# Antibody variants against the PRC barrel domain of RimM

The surface covered by this binder was a stretch of β-strands and neighbouring loops on the PRC barrel domain of the ribosome maturation factor RimM from Methylorubrum extorquens. Its strands mixed leucines with charged side chains, and its loops were rich in glycine, proline and phenylalanine.

Target sequence: DEDEFFLTDLIGLTVEDGAGTVIGTIVAVPNFGGGDLLEIRPAAGGPTALLPFTKAFVPSLDIAGGKVVADPPDDL

The binder was an antibody Fv, made of the variable domains of a heavy chain (HC) and a light chain (LC).

Starting design: VH: QITLKESGPTLVKPTQTLTLTCTFSGFSLSSDGGILSWIRQPPGKALEWLALIFGNDIKVNNPSLKSRLTVTKDTSKNQVVLTMTNMDPVDTATYYCARVIGRAGGDYWGQGTLVTVSS VL: DIQMTQSPSSLSTSVGDRVTITCRASQGISYLLAWYQQKPGKAPKLLIYEASSLQSGVASRFSGSGSGTDFTFTISSLQPEDVATYFCQQLDSAPYTFGQGTKLEIK

The predicted pose of the binder on its target:
């Protein structure tokens, strides 16, 4: 089912912005009680970023294609 | 450049509610991202993490204080507000706001504001 | 809550000496540990993130190592400006607890 997946299936996926630029890789999906987050290792290096796993921040998901499309914070 | 500054009362009586404002610039807490944390440090003691807030209003509060803490934001003013009810002398501390990057910790901090809780 | 036990609580040593501070977590935190420097009257400054990565703009004499529960922070050659209190913080799970600090002085 296209709409069903395990959160662990997201680990390792490439994160792209809306223009198709690779911005990083998902390394974990933590949840601190406020909802699921994507933990992203930036392609440029440096500390990971935490992005809420919501439609606003992650408008598109293509697990079979190995990627998600994100609307990342300015500091990614 | 990134700056943060805490403002609010420096003296509060026991049982009163503390309201502190963090005003920041150089980054955004829009719906697209940004993470801000509140931390406090009692005089001469360890730092205590209080809360996180994300641009989409996801909030994580320290569970030892969760019923007393409220964190809200006003993205149009680049402000985050901490409200803490039923203040007690043990809550005397310097209160900081900080920008957070992922799970790296706070990379930019405000100068802090000392809040004394005394009758 | 994850408790962070830092040692020593204070340390007095000479300029040029190697300084080592340890931090032990009460449960595994992977590499999710930060080290901060705090000078009197100032906010903490992030030095090391993710156990061993040097924060931008931080002098190369500072380093960190470890994973799991046991972590080490090192100043390879102590300088006068390094007099401060040093804290670790775990970022594995909320609440994101801090160690109690190590006060570093020059004798």

All structures and binding effects described here were predicted by computation, and none was measured experimentally. Binder residues are marked HC or LC and numbered sequentially along each chain. Each mutant was built on the best design so far, called the template, and compared with it.

## CDR-H2 and the light-chain side

The first mutant carried HC V60Y in CDR-H2. The starting design could not be placed reliably on the target, so the valine had no assignable contacts. In terms of predicted binding, the substitution was neither a gain nor a loss. The mutant's placement was also uncertain, leaving no contacts to interpret, and the valine stayed.

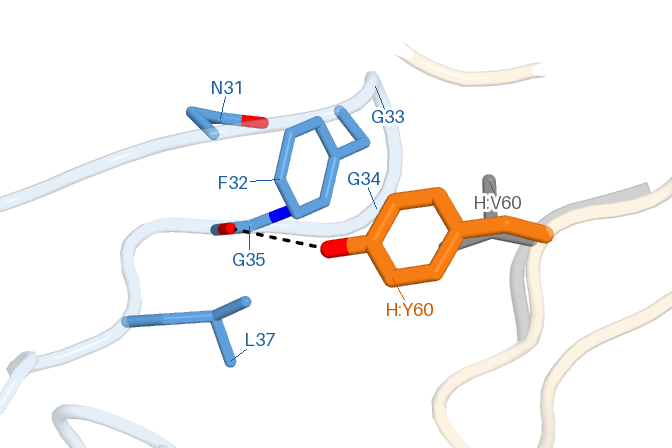
HC V60Y, with the old side chain in gray, the new one in orange and target residues including F32, G34 and L37 in blue. Each close-up shows one of several predicted models, with close polar atoms joined by dashes; the text counts only contacts that most of the models share.

HC I58Q in CDR-H2 was combined with LC L32Y in CDR-L1, again replacing residues with no assignable contacts. In the model, this mutant looked like a far better binder, and it became the template. It adopted a well-defined pose in which HC Q58 lay against target G34 and hydrogen-bonded to its backbone, while LC Y32 touched and hydrogen-bonded to target E39. Polar groups in place of pure hydrocarbon may have helped fix the orientation, although neither substitution could be credited alone.

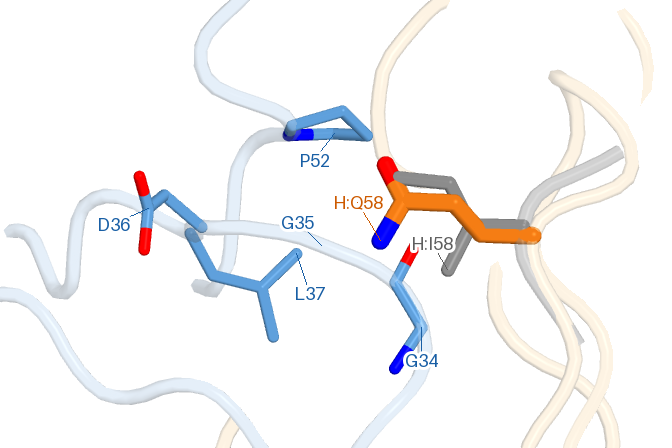
HC I58Q beside target G34, G35, D36, L37 and P52.

LC Y49V replaced a framework tyrosine that rested on target G46 and P47. The prediction was that, should this substitution be made, recognition of the target would deteriorate. Valine held no steady contact, and HC D32 also lost touch with target P73. A short, branched side chain probably could not reach the loop that the flat ring had covered.

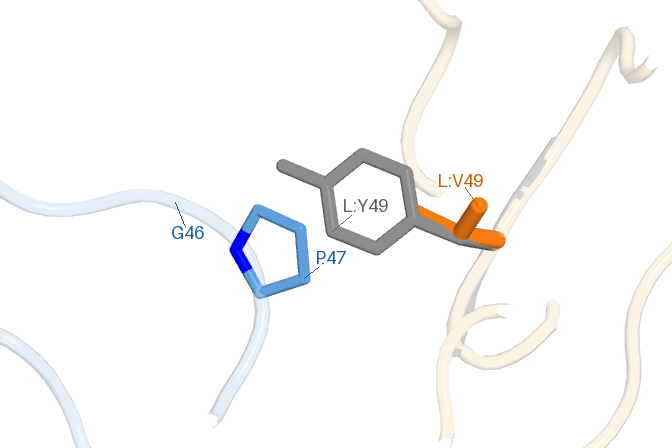
LC Y49V with target G46 and P47.

## CDR-H3 and the target's strands

HC V60L was paired with HC R103S. The valine had touched target F32, and the arginine had lain against target F32, E39 and L50, forming a salt bridge with the glutamate. If the binder took on both substitutions, its predicted engagement would be severely impaired. No reliable pose remained. Serine has neither the charge nor the reach of arginine, which offered a plausible cause, but the leucine could also have contributed.

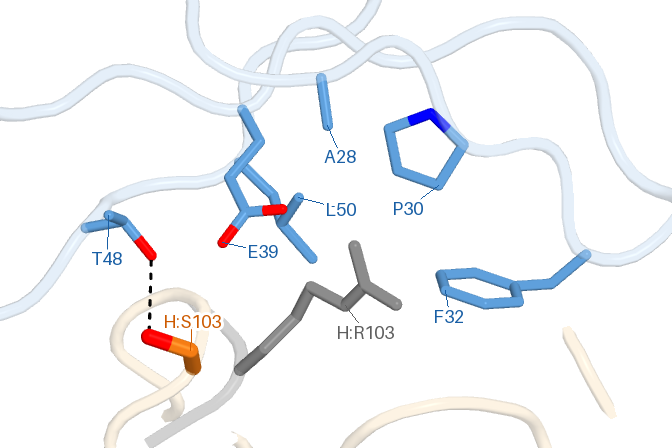
HC R103S among target P30, F32, E39 and L50.

HC G102Y altered a glycine whose backbone hydrogen-bonded to the backbone of target T48. The mutant behaved in the model as a badly compromised binder and could not be positioned with confidence. Backbone pairing requires a close approach, so a bulky ring may have crowded the interface or changed the shape of the loop.

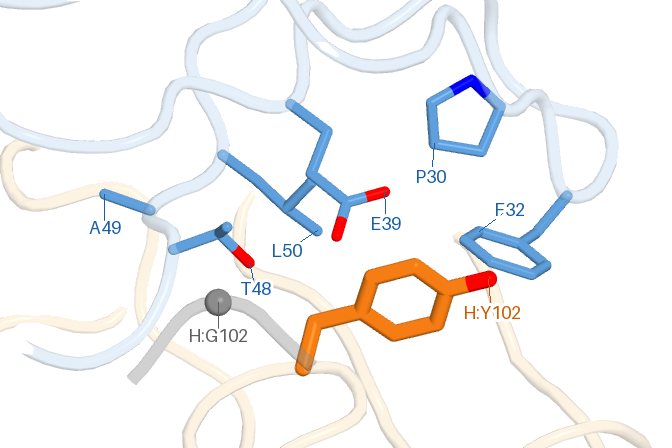
HC G102Y with target E39, T48, A49 and L50.

HC I101V shortened an isoleucine that sat against target P47. Versus the template, this mutant was predicted to be about as good a binder, and it was not carried forward. Valine still reached the proline, suggesting that the extra carbon of isoleucine added little.

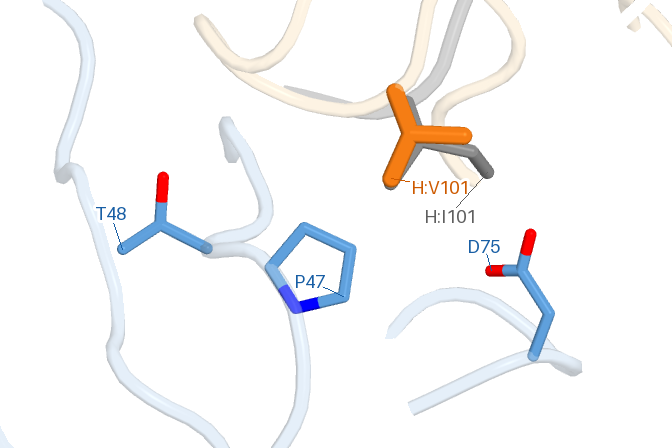
HC I101V near target P47, T48 and D75.

HC A104R came together with LC E50P in CDR-L2. The alanine had touched target P47, while the glutamate had formed a salt bridge with target R41 and a hydrogen bond to the backbone of target T48. For computed binding, the pair was a large step backward from the template. The complex no longer had a dependable pose. Proline could not reproduce the glutamate's polar interactions, and arginine added bulk and positive charge where a methyl group had fitted, so either might have been responsible.

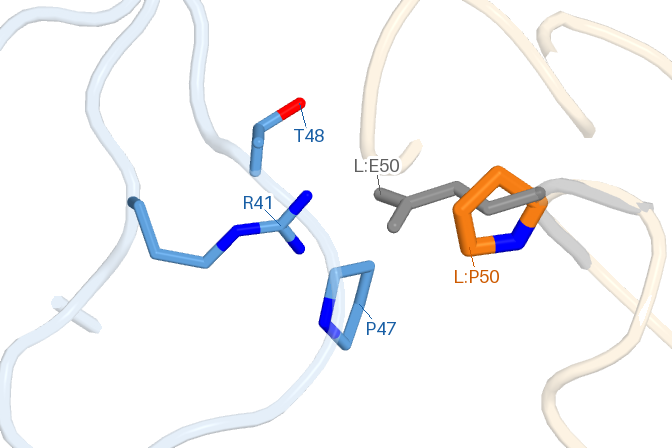
LC E50P, laid onto the template's pose, with target R41, P47 and T48.

## The target's glycine-rich loop

HC Q58L exchanged the glutamine that touched target G34 and hydrogen-bonded to its backbone. The modelled mutant looked like neither a better nor a worse binder than the template, which kept its glutamine. Leucine gave up the hydrogen bond but contacted target G34 and L37, so nonpolar packing apparently made up for the polar interaction.

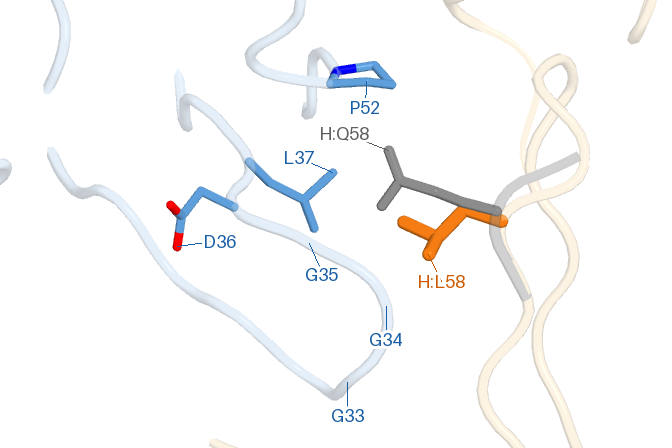
HC Q58L alongside target G33 through L37 and P52.

LC Y96F removed the hydroxyl from a CDR-L3 tyrosine that leaned on target F32. With this substitution made, recognition of the target was expected to improve greatly, and the mutant became the template. LC F96 kept the contact with target F32, and HC R103 now reached target P30 as well. Burying a hydroxyl without a good partner is costly, and its removal may have let this region settle more snugly, although the change in contacts was modest for so large an effect.

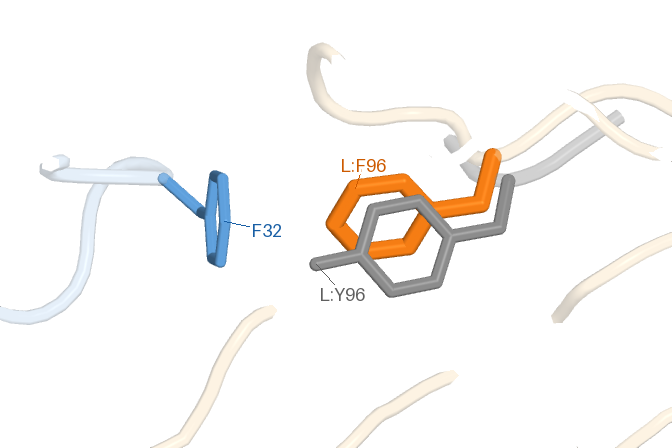
LC Y96F next to target F32.

## The heavy-chain loops around target L50 and P73

HC D32T in CDR-H1 was combined with HC R103Y. The aspartate had touched target P73, close to the like charge of target D74. The arginine had contacted target P30, F32 and L50 as well as its salt-bridge partner, target E39. If the binder took on this pair, its modelled engagement would be greatly impaired. Threonine only grazed target F57 and the stretch from D71 to D74, while HC Q58 gained contact with target P52. Tyrosine kept the arginine's packing partners without the salt bridge, so both lost charge pairing and looser CDR-H1 contact were possible causes.

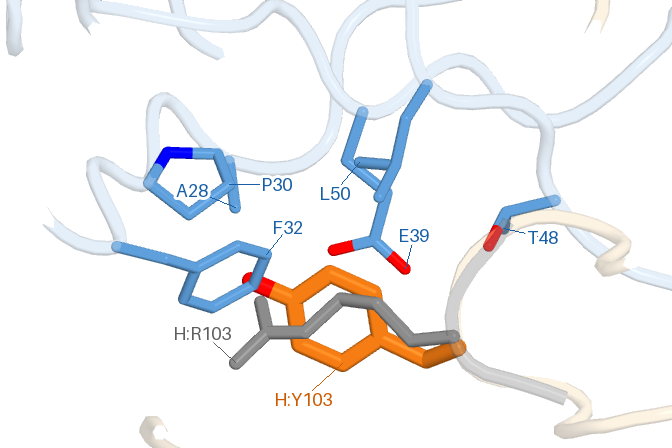
HC R103Y among target P30, F32, E39 and L50.

HC D32M with HC R103I replaced the same aspartate beside target P73 and the same salt-bridging arginine. This mutant behaved as a compromised binder in the prediction. Methionine settled against target L51, P73 and L76, and HC Q58 again reached target P52, but isoleucine touched only target E39 and could not pair with its charge. The losses in CDR-H3 probably outweighed whatever the methionine offered.

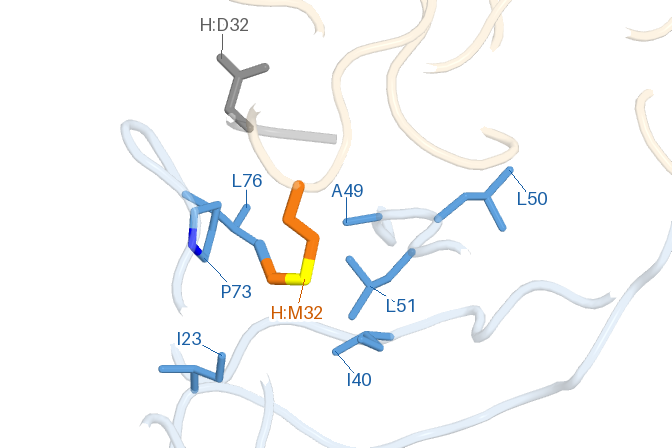
HC D32M with target residues including L51, P73 and L76.

HC F54K changed a CDR-H2 phenylalanine that covered target L37 and L50. Versus the template, the mutant was predicted to be by far the weaker binder. Lysine retained only the contact with target L37, and HC D32 came away from target P73. The leucines formed a nonpolar patch that presumably suited a broad ring much better than a flexible, charged chain.

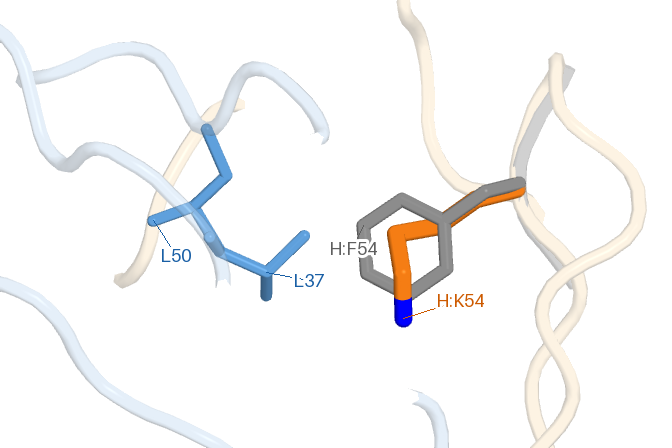
HC F54K facing target L37 and L50.

HC G102H was paired with LC Y32R, replacing the glycine bonded to the backbone of target T48 and the tyrosine bonded to target E39. In terms of predicted binding, this was a step backward. Histidine hydrogen-bonded to target T48, but the backbone-to-backbone bond was gone, and the new arginine merely brushed target A28 and E39. HC R103 also lost target L50, and HC D32 came near the like charge of target D75. Together these changes suggested a shifted interface, with no way to apportion the effect.

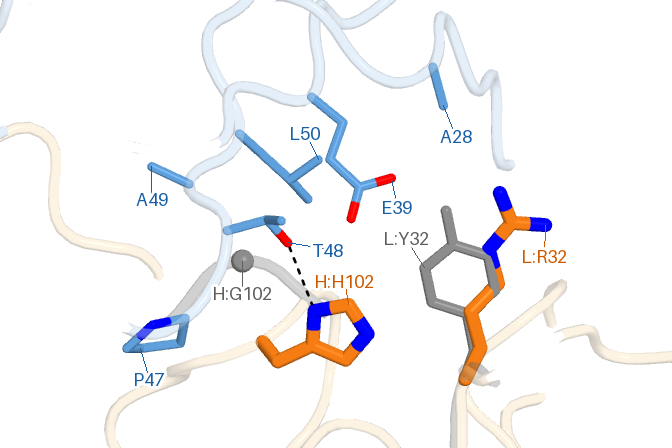
HC G102H and LC Y32R with target A28, E39, T48 and L50.

HC D32W with HC R103Y again replaced the aspartate on target P73 and the arginine paired with target E39. In the model, the mutant looked like a worse binder than the template. Tryptophan lay against target I40 and A49, and tyrosine again preserved the packing but not the salt bridge. HC Q58 gained target G35 and HC A104 gained target P47, while HC F54 lost target L50. The setback was smaller than with HC D32T and the same tyrosine, perhaps because tryptophan buried more nonpolar surface.

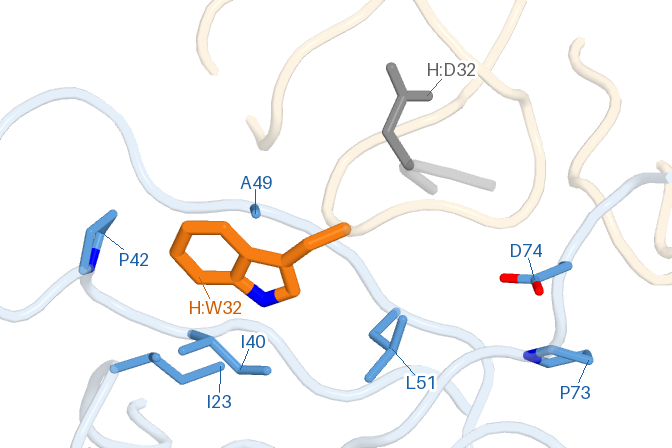
HC D32W near target I40, A49, L51 and P73.

## The light-chain contacts and the interface rim

LC A94M was combined with LC F96Y in CDR-L3. The alanine had only skimmed target F32, whereas the phenylalanine had rested against it. Should both substitutions be made, recognition was predicted to deteriorate sharply. Methionine now contacted target F32, the tyrosine scarcely did, and HC R103 lost target P30. This agreed with the earlier preference for phenylalanine at LC position 96, although methionine may also have competed for the same surface.

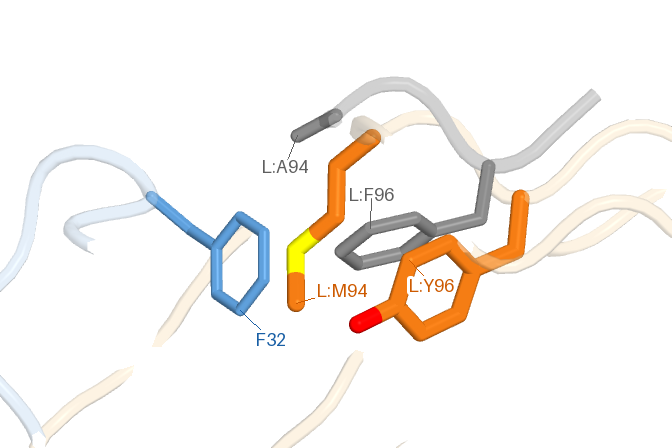
LC F96Y and LC A94M around target F32.

LC Y49T put a small polar residue in place of the framework ring lying over target G46 and P47. If the binder took on this substitution, its engagement was expected to be impaired. Threonine made no lasting contact, and LC E50 ended up near the like charge of target E39. As with valine, the likely problem was a side chain too short to cover the loop.

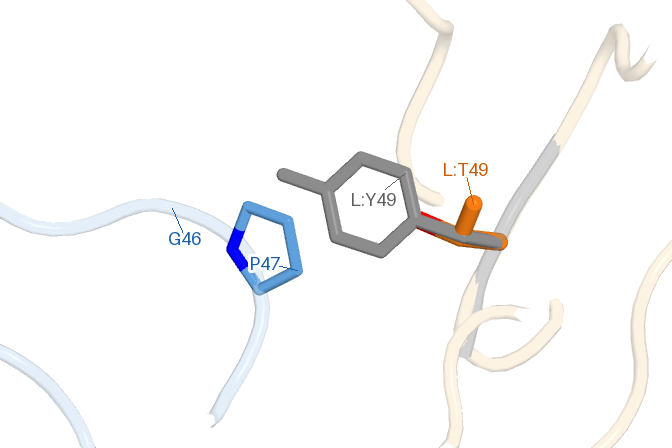
LC Y49T with target G46 and P47.

LC D92N neutralized a CDR-L3 aspartate that made only glancing contact with target F32. In the prediction, the mutant behaved as a binder roughly equivalent to the template, and it was not adopted. Asparagine was just as peripheral, which probably explained why the charge mattered little.

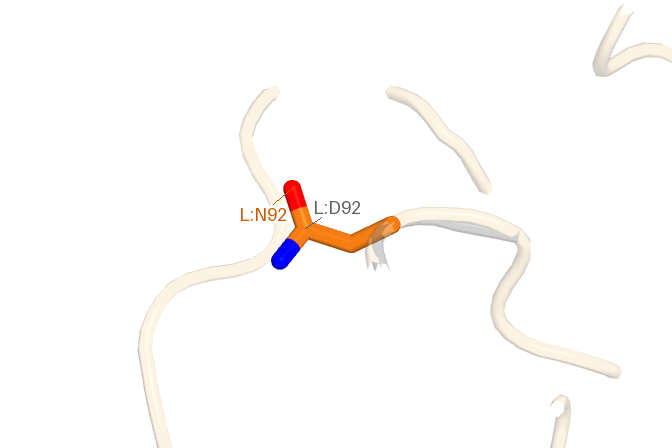
LC D92N, with no target residue close enough to be drawn.

HC N56S in CDR-H2 was paired with LC D92N. The asparagine had contacted target P52 and F57, and the aspartate had grazed target F32. Versus the template, the mutant was predicted to be about an equally good binder, so the template stayed unchanged. Serine kept the asparagine's partners and LC N92 remained marginal, suggesting that both positions tolerated a conservative change.

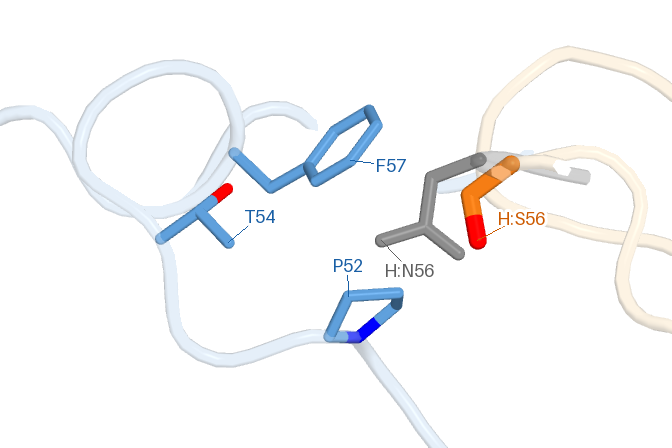
HC N56S beside target P52, T54 and F57.

## The whole interface

The best design overall carried HC I58Q, LC L32Y and LC Y96F. It was predicted to bind far better than the starting design, and its interface was modelled with confidence.

Final design: VH: QITLKESGPTLVKPTQTLTLTCTFSGFSLSSDGGILSWIRQPPGKALEWLALIFGNDQKVNNPSLKSRLTVTKDTSKNQVVLTMTNMDPVDTATYYCARVIGRAGGDYWGQGTLVTVSS VL: DIQMTQSPSSLSTSVGDRVTITCRASQGISYYLAWYQQKPGKAPKLLIYEASSLQSGVASRFSGSGSGTDFTFTISSLQPEDVATYFCQQLDSAPFTFGQGTKLEIK

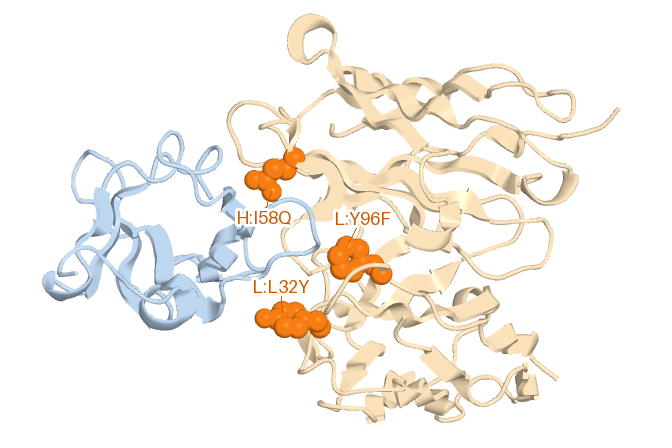
The whole final complex, with the target in pale blue, the binder in pale orange and the side chains that differ from the start as orange spheres.

The predictions favored aromatic rings over the target's nonpolar features: HC F54 on target L37 and L50, LC Y49 on target G46 and P47, and LC F96, with no hydroxyl, on target F32. They also favored glycine at HC position 102, where the backbone paired with that of target T48.

On the target's charged strand, the favored arrangement gave target E39 a salt bridge from HC R103 and a hydrogen bond from LC Y32, and gave target R41 an acidic partner in LC E50. These binder positions were only ever changed alongside others, so their individual importance remained an inference. There was more latitude elsewhere, with glutamine or leucine serving at HC 58, isoleucine or valine at HC 101, asparagine or serine at HC 56, and aspartate or asparagine at LC 92.

The predictions argued against short side chains at LC 49, lysine at HC 54, tyrosine at LC 96, bulk at HC 102, and combinations that gave up either salt bridge, even when they added packing elsewhere.